Antibody substitutions against a Myxococcia acyl carrier protein

The target is acyl carrier protein from Myxococcia, possibly one domain of it: MSRAEILGRIQLMMKELFELDSVRVQPDARLVEDLELDSLDAIDLAVKVEETTGLAFDEARIRELRTVDDVIVAIEGIVSAQGLPALRSLAPAQTDR

The starting Fv, with its heavy chain (HC) and light chain (LC) each numbered sequentially: VH: QVQLLESGGGLVQPGGSLRLSCAASGFTSSFPYISWVRQAPGKGLEWVSGIFVGLGLPYYADSVKGRFTISRDNSKNTLYLQMNSLRAEDTAVYYCARRVRDTKENKRGDYWGQGTLVTVSS VL: QSVLTQPPSASGTPGQRVTISCSGSSSLSPFDSVSWYQQLPGTAPKLLIYKNGKRPSGVPDRFSGSKSGTSASLAISGLQSEDEADYYCSAFLLEDFSWVFGGGTKLTVL

In silico complex, binder last:
Amino acid sequence: MSRAEILGRIQLMMKELFELDSVRVQPDARLVEDLELDSLDAIDLAVKVEETTGLAFDEARIRELRTVDDVIVAIEGIVSAQGLPALRSLAPAQTDR
Amino acid sequence: QVQLLESGGGLVQPGGSLRLSCAASGFTSSFPYISWVRQAPGKGLEWVSGIFVGLGLPYYADSVKGRFTISRDNSKNTLYLQMNSLRAEDTAVYYCARRVRDTKENKRGDYWGQGTLVTVSS
Amino acid sequence: QSVLTQPPSASGTPGQRVTISCSGSSSLSPFDSVSWYQQLPGTAPKLLIYKNGKRPSGVPDRFSGSKSGTSASLAISGLQSEDEADYYCSAFLLEDFSWVFGGGTKLTVL
Repeated sequence: MSRAEILGRIQLMMKELFELDSVRVQPDARLVEDLELDSLDAIDLAVKVEETTGLAFDEARIRELRTVDDVIVAIEGIVSAQGLPALRSLAPAQTDR
Repeated sequence: QVQLLESGGGLVQPGGSLRLSCAASGFTSSFPYISWVRQAPGKGLEWVSGIFVGLGLPYYADSVKGRFTISRDNSKNTLYLQMNSLRAEDTAVYYCARRVRDTKENKRGDYWGQGTLVTVSS
Repeated sequence: QSVLTQPPSASGTPGQRVTISCSGSSSLSPFDSVSWYQQLPGTAPKLLIYKNGKRPSGVPDRFSGSKSGTSASLAISGLQSEDEADYYCSAFLLEDFSWVFGGGTKLTVL
């Protein structure tokens, strides 16, 4: 998956979870300072990623997230370690079935 | 109507075991963090254990690590706390608490049960 | 030792403004927002403030909160006799995924 595809998925998740407009969800956006998210929101996002991909964030990785780019990099790492097609094949029924 | 109901408290001797249950009803889908929080008589609130249902990973306060086990039964929408090797300092009211997602339209709220009393005494 | 530290007591008279402090240790990160709970005797805690300064539905605006660095504060304006309760600050720590509480502050309305 490309970074642009991963960003689009993150923007969809952020819209669903936090009602954040995609224009605000850009790689340089800071999760706390710009998007007003907190540690529980980071966990909610990680849970949503697992639900849609079947791939789990490493706990240490969750603790290091600061920007949307950090989320992109974390998902890239998950996809590389666990398999390339997971995000598409495990997408929610309303999106890909 | 969202509700949490704890049960399984009682009197037990030191070294004994109890299993607490937290039955959840009225929750829609999306899964938050669910926890056990306790309060000893006349004392403050102390987080005991929590679980993120999607991640499936349990977390424990140092004071209970190795003695308590949190788990859940998805089919019954019920959270459990297995408490082993109980000590007098475990005497407390045990609350089940669930935090909900913070969104602009769905302001964050917590749901707490009424609590169940555990007394560890000879 | 404690991640969140509160004074054990506070007091005020009806109509006054009272503040309750909450000092966080270095374990309290910028991601870890502070929440505040009110607990009346014999009842479960009730959420008053979340994300440092936001109020749930049904909480009057005379309750307010703030956080600067690792320090947080709950303010109660227009103090009323029914505000006499225990107040706890709380945070979920991303460091170890623990949910921590301060020691609590008993507020007396004189």

All structures and binding effects here are model predictions, and experiments might show otherwise.

1. HC Leu57, in CDR-H2, only grazes target Glu59. With the starting design as the baseline, is HC Leu57→Phe predicted to strengthen or weaken binding? Neither; predicted binding stays about the same. The pose shifts and HC Arg101 reaches target Asp44, but the new ring still only grazes Glu59, so its extra surface probably goes unused. The baseline stays.

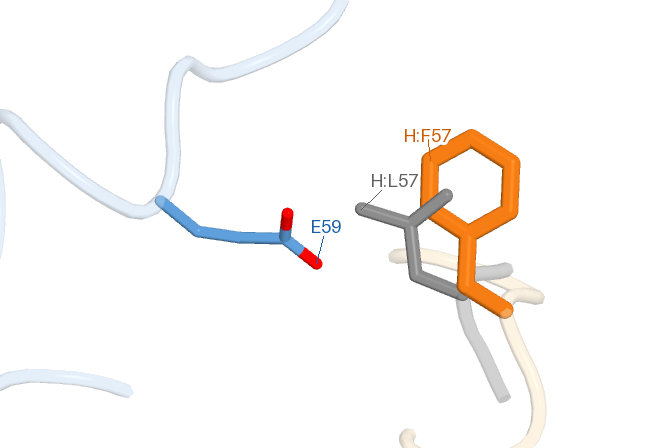
HC Leu57→Phe beside target Glu59, with the old side chain gray, the new one orange and target residues blue. The close-ups each come from a single predicted structure, whose polar contacts are dashed; the text goes by what most predictions agree on, which may be fewer bonds.

2. HC Arg101 (CDR-H3) packs against target Leu17. LC Phe31 (CDR-L1) covers target Leu31, Val32, Ser39 and Leu65, and LC Leu94 (CDR-L3) meets target Ser39, Ile43, Ile62 and Arg63. Is HC Arg101→Thr + LC Phe31→Ile + LC Leu94→Phe worse at binding than the baseline? Yes, it is predicted to be worse. HC Thr101 touches target Leu40 and hydrogen-bonds to Asp44, LC Ile31 trades target Leu31 and Leu65 for Asp38, and LC Phe94 loses target Ile62. Removing a positive charge near an acidic surface may hurt, but no substitution is isolated.

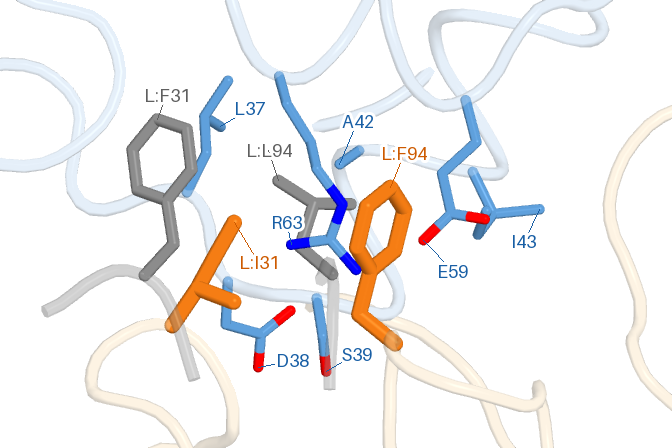
LC Phe31→Ile and LC Leu94→Phe near target Asp38, Ser39, Ile43 and Arg63.

3. LC Asp32, in CDR-L1, lightly touches target Ser39. Is LC Asp32→Pro an upgrade for binding? No, it is a predicted downgrade. Proline makes no lasting contact, and the pose shifts. HC Asn106 gains target Phe18 and Glu19, while LC Phe31 loses target Leu31 and Val32. Proline's constrained backbone may distort the loop.

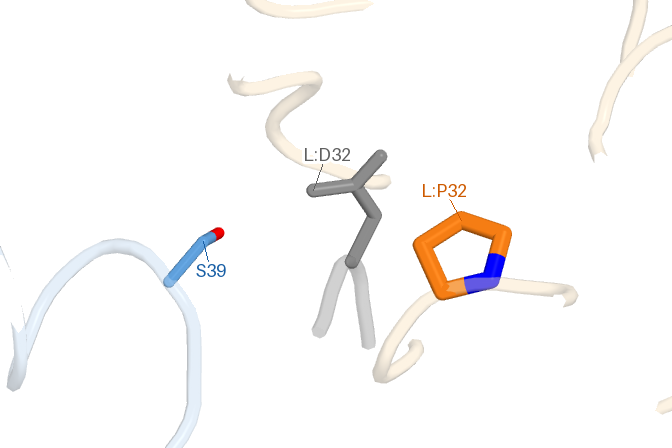
LC Asp32→Pro beside target Ser39.

4. Besides packing against target Leu31, Val32, Ser39 and Leu65, LC Phe31 forms a backbone-to-backbone hydrogen bond with Ser39. What does LC Phe31→Gly do to affinity? Predicted affinity increases, and this mutant becomes the baseline. The ring's packing disappears, but glycine keeps the backbone bond and adds further hydrogen bonding to target Ser39. LC Asp32 now bonds to that serine too, while the LC Phe92 backbone stops doing so. Glycine probably lets CDR-L1 settle around the serine more favorably.

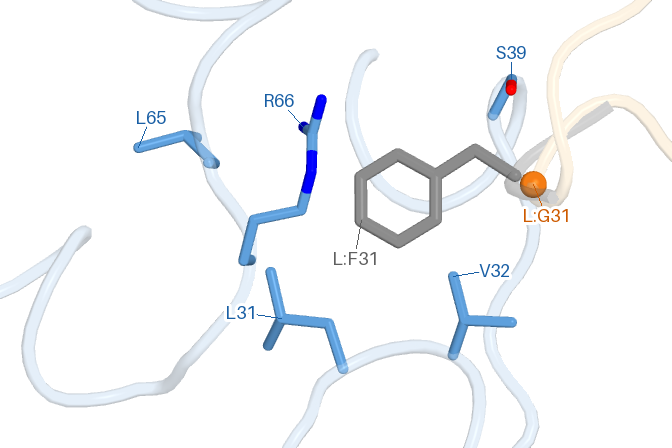
LC Phe31→Gly near target Leu31, Val32, Ser39 and Leu65.

5. HC Leu55 (CDR-H2) rests on target Val47, and HC Asn106 (CDR-H3) brushes target Phe18. LC Lys51 (CDR-L2) bonds to the target's Glu36 backbone, lies against Asp38 and forms a salt bridge with Asp41. How does HC Leu55→Asn + HC Asn106→Leu + LC Lys51→Tyr alter the interaction? It is greatly diminished in the prediction. HC Asn55 keeps target Val47 and bonds to Glu50, HC Leu106 has no stable contact, and LC Tyr51 offers target Asp41 only a hydrogen bond. The pose shifts, and HC Tyr59 loses target Glu59. The missing salt bridge is a plausible contributor.

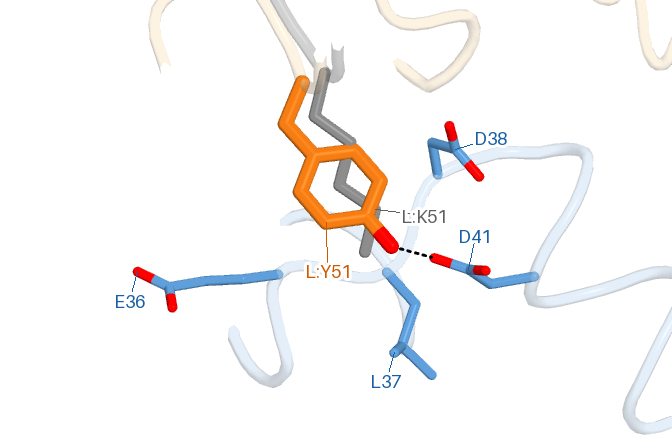
LC Lys51→Tyr near target Glu36, Asp38 and Asp41.

6. LC Leu94 now packs against target Ser39, Ile43 and Arg63. In which direction does LC Leu94→Ser shift affinity? Downward; predicted affinity drops. The new serine barely reaches target Ser39 and Arg63, and LC Gly31 loses its hydrogen bonds to Ser39. Leucine's nonpolar bulk probably fills this space and helps hold CDR-L1 in position.

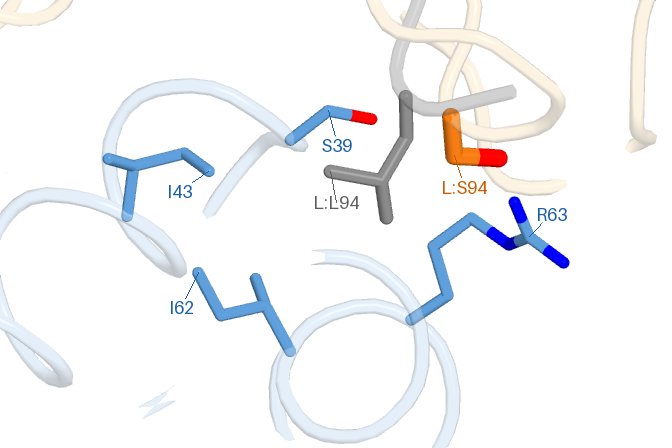
LC Leu94→Ser near target Ser39, Ile43, Ile62 and Arg63.

7. LC Glu95, in CDR-L3, hydrogen-bonds through its backbone to target Arg63. Is LC Glu95→Ser predicted to strengthen or weaken binding? Neither; predicted binding is about the same, and the baseline stays. Serine makes the same backbone bond, which suggests that the acidic side chain contributes little.

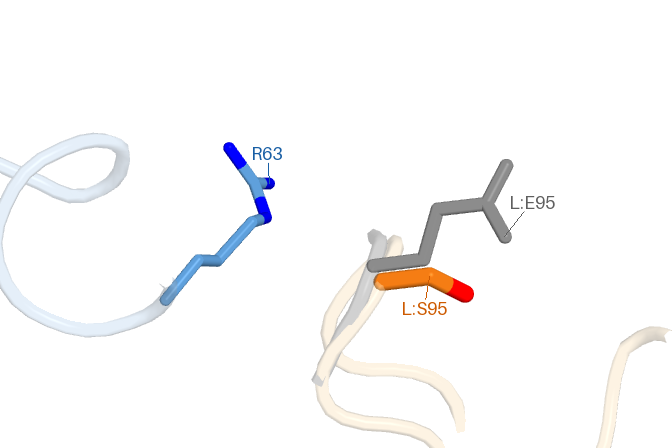
LC Glu95→Ser beside target Arg63.

8. HC Ser30 (CDR-H1) and HC Leu57 have no lasting target contacts, while LC Lys51 engages target Glu36, Asp38 and Asp41. Is HC Ser30→Ile + HC Leu57→Ser + LC Lys51→Arg worse at binding than the baseline? Yes, the prediction is worse. HC Ile30 reaches target Arg97, and HC Ser57 skims target Glu59. LC Arg51 keeps the salt bridge to target Asp41 but loses Glu36 and Asp38. Lysine's shape may matter as well as its charge, though the HC substitutions could also be responsible.

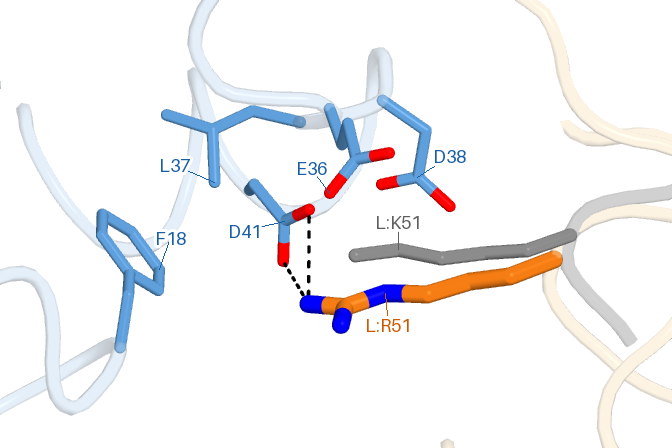
LC Lys51→Arg near target Glu36, Asp38 and Asp41.

9. LC Ser33, in CDR-L1, touches and hydrogen-bonds to target Asp38. Is LC Ser33→Lys an upgrade for binding? No, it is a predicted sideways move, and the baseline stays. Lysine still lies against target Asp38 but bonds to the Leu37 backbone instead. It forms no salt bridge, so the substitution seems to exchange one polar contact for another.

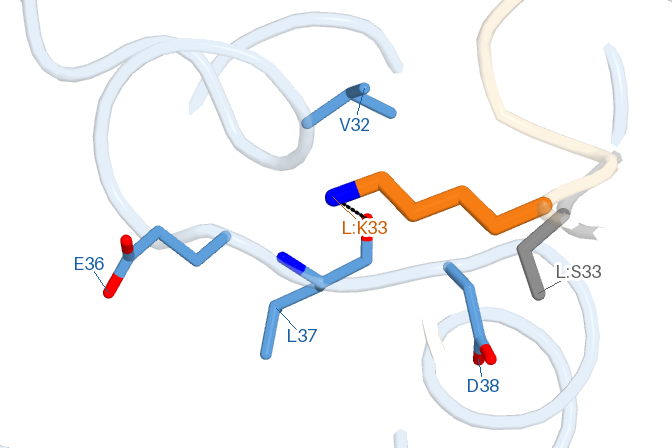
LC Ser33→Lys near target Glu36, Leu37 and Asp38.

10. The baseline still has LC Ser33 bonded to target Asp38. What is the effect of LC Ser33→Gln on affinity? Predicted affinity decreases sharply. Glutamine makes the same contacts with target Leu37 and Asp38 that lysine did, so those cannot explain the difference. Here, however, the pose shifts and LC Gly31 loses its bonds to target Ser39. Lysine's charge may offset a cost of the longer side chain that neutral glutamine cannot.

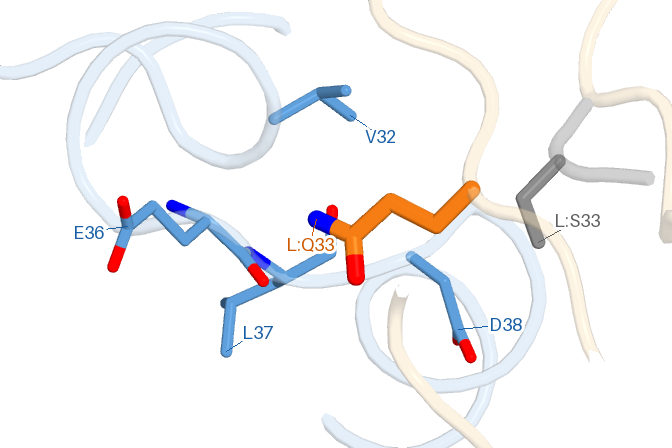
LC Ser33→Gln near target Glu36, Leu37 and Asp38.

11. HC Ser29 (CDR-H1) has no stable target contact. HC Arg101 now lies against target Phe18 and forms salt bridges with Asp41 and Asp44, and LC Phe92 (CDR-L3) covers target Ser39, Leu40 and Ile43. How does HC Ser29→Trp + HC Arg101→Lys + LC Phe92→Tyr alter the interaction? The modelled interaction is diminished. HC Trp29 finds no partner, HC Lys101 keeps only target Asp44, and LC Tyr92 keeps only target Leu40. Arginine's broad charged group may span the aspartates better than lysine, and the added hydroxyl may unseat the ring, but these effects are not separated.

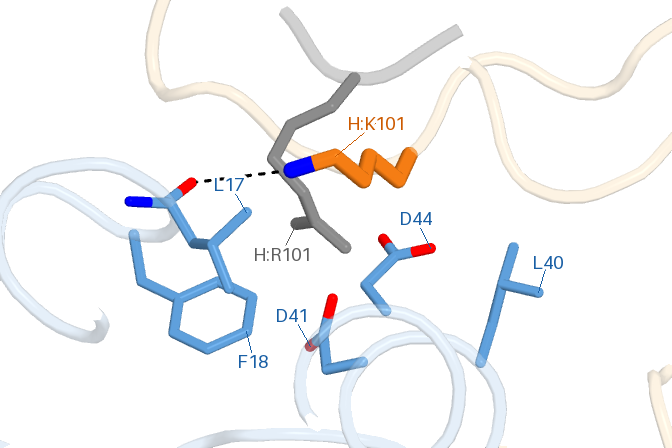
HC Arg101→Lys near target Phe18, Asp41 and Asp44.

12. HC Arg108, in CDR-H3, forms salt bridges with target Asp38 and Asp41. Which way does HC Arg108→Tyr shift affinity? Neither way; predicted affinity is about the same, and the baseline stays. Tyrosine hydrogen-bonds to target Asp41, HC Pro32 gains target Asp44, and HC Arg99 loses target Leu40. The salt bridges appear replaceable, perhaps because LC Lys51 and HC Arg101 already supply positive charge nearby.

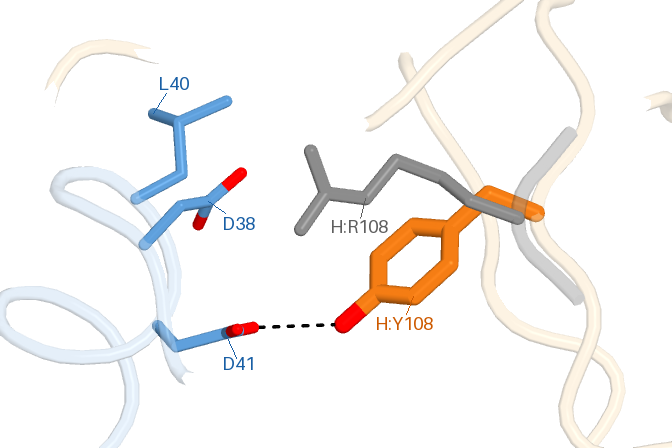
HC Arg108→Tyr near target Asp38, Leu40 and Asp41.

13. HC Leu55 rests on target Val47, HC Tyr59 (CDR-H2) touches and hydrogen-bonds to target Glu59, and LC Lys51 engages target Glu36, Asp38 and Asp41. Is HC Leu55→Pro + HC Tyr59→Glu + LC Lys51→Val predicted to strengthen or weaken binding? It is predicted to weaken it greatly. No reliable binding arrangement emerges, so the new contacts are unknown. Proline could bend CDR-H2, glutamate could repel target Glu59, and valine cannot form a salt bridge.

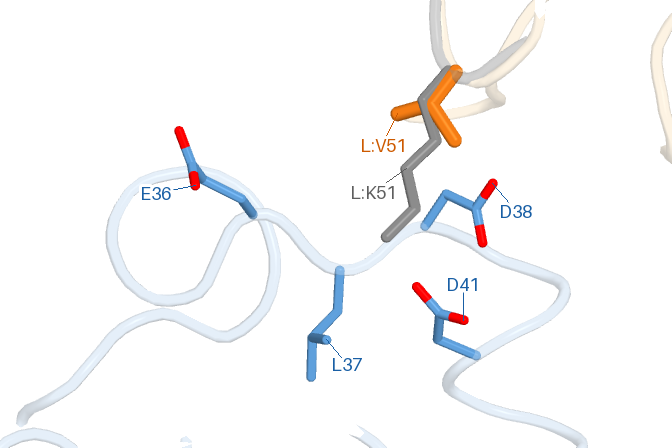
LC Lys51→Val overlaid on the baseline's pose, near target Glu36, Asp38 and Asp41.

14. HC Phe31 (CDR-H1) packs against target Val47 and Glu51, HC Pro58 (CDR-H2) has no lasting contact, and LC Ser29 (CDR-L1) brushes target Ser39. Is HC Phe31→Tyr + HC Pro58→Ile + LC Ser29→Gly worse at binding than the baseline? No, it is predicted to be better, and it becomes the baseline. HC Tyr31 keeps only target Val47, while HC Ile58 and LC Gly29 make no stable contacts. The contacts do not explain the gain, though altered loop flexibility might.

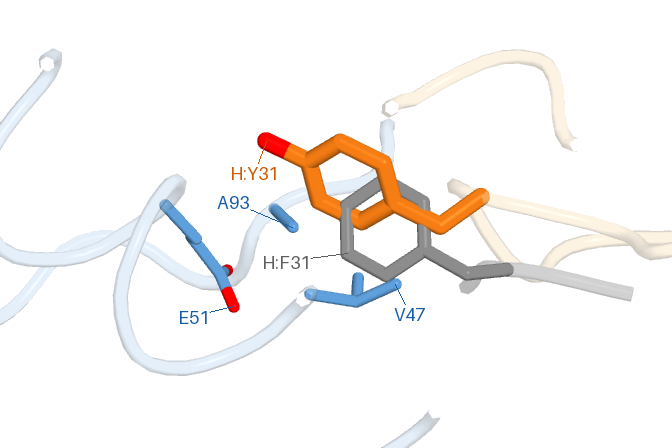
HC Phe31→Tyr near target Val47 and Glu51, with the earlier binder overlaid on the mutant's pose.

15. HC Thr103, in CDR-H3, has no steady partner on the target. Is HC Thr103→Ile an upgrade for binding? No, it is a sideways move in the prediction, and the baseline stays. Isoleucine only skims target Glu16 and Glu19, probably burying too little surface to matter.

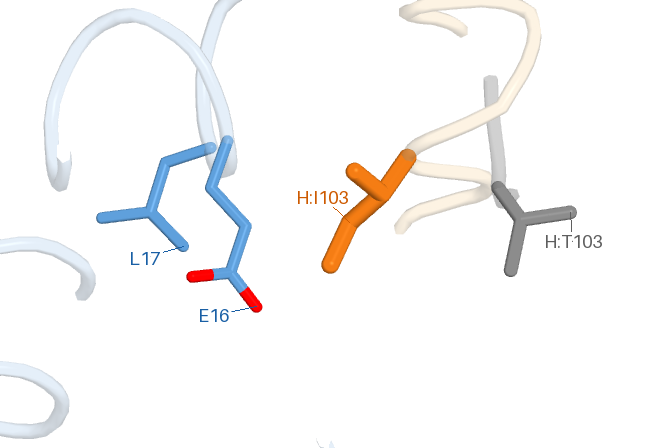
HC Thr103→Ile near target Glu16 and Leu17.

16. HC Leu57 grazes target Glu59, while HC Gly109 (CDR-H3) and LC Trp99 (CDR-L3) have no lasting target contacts. What does HC Leu57→Phe + HC Gly109→Ser + LC Trp99→Phe do to affinity? Predicted affinity increases, and this mutant becomes the baseline. HC Phe57 packs against target Asp58, Glu59 and Ile62, LC Phe99 meets target Leu40, and HC Leu55 gains target Ala46. HC Ser109 has no stable contact. Fuller packing is a likely reason, but HC Leu57→Phe alone was neutral in the first mutant, so its contribution may depend on other substitutions.

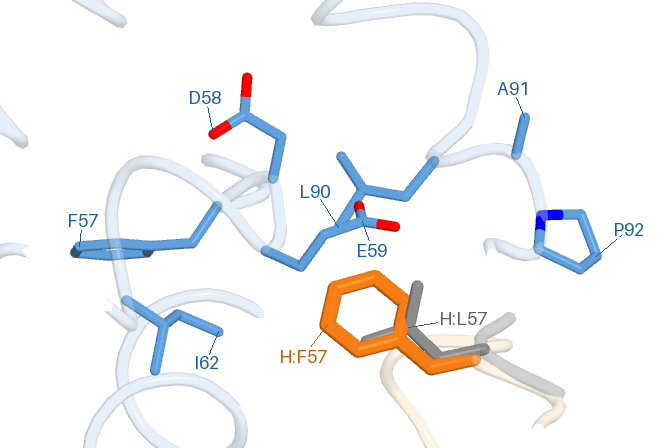
HC Leu57→Phe near target Asp58, Glu59 and Ile62, with the earlier binder overlaid on the mutant's pose.

17. HC Phe57 covers target Asp58, Glu59 and Ile62, HC Thr103 brushes target Glu16, Leu17 and Glu19, and LC Leu94 packs against target Ser39 and Arg63. How does HC Phe57→Glu + HC Thr103→Phe + LC Leu94→Ser alter the interaction? It is predicted to be diminished. HC Phe103 gains packing against target Leu17, but HC Glu57 loses the ring's contacts and LC Ser94 barely reaches its neighbors. Glutamate probably suits this acidic stretch poorly, and LC Leu94→Ser was already unfavorable alone.

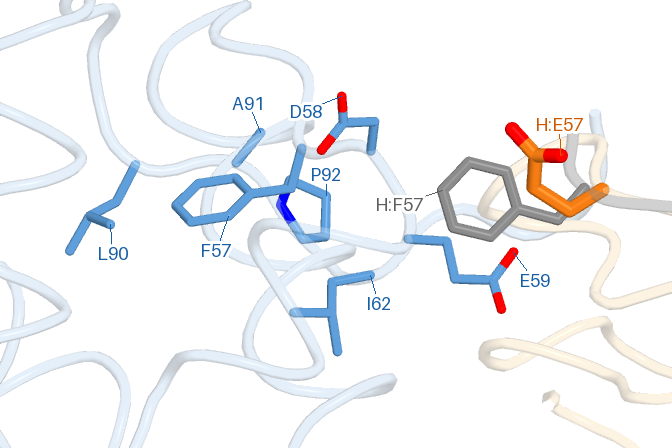
HC Phe57→Glu near target Asp58, Glu59 and Ile62.

The best design is mutant 16, which carries HC Phe31→Tyr + HC Leu57→Phe + HC Pro58→Ile + HC Gly109→Ser + LC Ser29→Gly + LC Phe31→Gly + LC Trp99→Phe. It is predicted to bind far better than the start, with a confidently modelled interface.

Its sequence is: VH: QVQLLESGGGLVQPGGSLRLSCAASGFTSSYPYISWVRQAPGKGLEWVSGIFVGLGFIYYADSVKGRFTISRDNSKNTLYLQMNSLRAEDTAVYYCARRVRDTKENKRSDYWGQGTLVTVSS VL: QSVLTQPPSASGTPGQRVTISCSGSSSLGPGDSVSWYQQLPGTAPKLLIYKNGKRPSGVPDRFSGSKSGTSASLAISGLQSEDEADYYCSAFLLEDFSFVFGGGTKLTVL

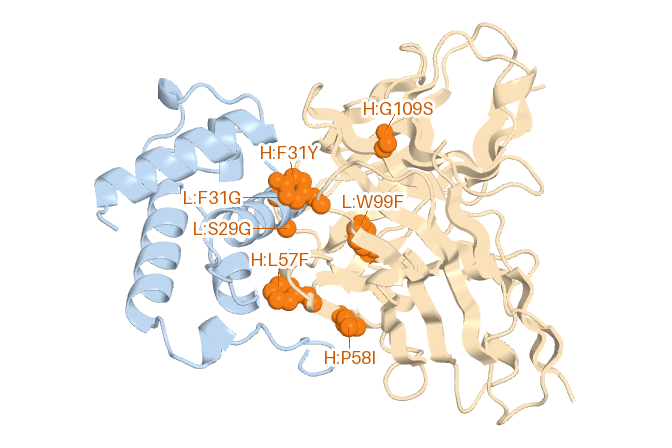
The final complex, with the target pale blue, the binder pale orange and side chains that differ from the start as orange spheres.

The predictions favor close hydrogen bonding around target Ser39, with glycine at LC 31 and aspartate at LC 32, and LC Ser33 bonded to neighboring Asp38. They also favor positive side chains facing target Asp38, Asp41 and Asp44. LC Lys51 and HC Arg101 look worth keeping, although neither is tested alone, whereas HC Arg108 tolerates tyrosine.

Along target Leu40, Ile43, Val47 and Ile62, the predictions favor nonpolar and aromatic packing. This comes from phenylalanines at LC 92, 97 and 99 and HC 52 and 57, together with HC Leu55 and HC Tyr31. LC 94 prefers leucine to serine against target Ser39 and Arg63, while LC 95 contributes through its backbone and accepts serine.

The substitutions to avoid, on these predictions, are proline at LC 32, glutamine at LC 33 and serine at LC 94. Acidic residues at HC 57 or 59, facing target Asp58 and Glu59, also look unfavorable, though that evidence comes only from combined substitutions.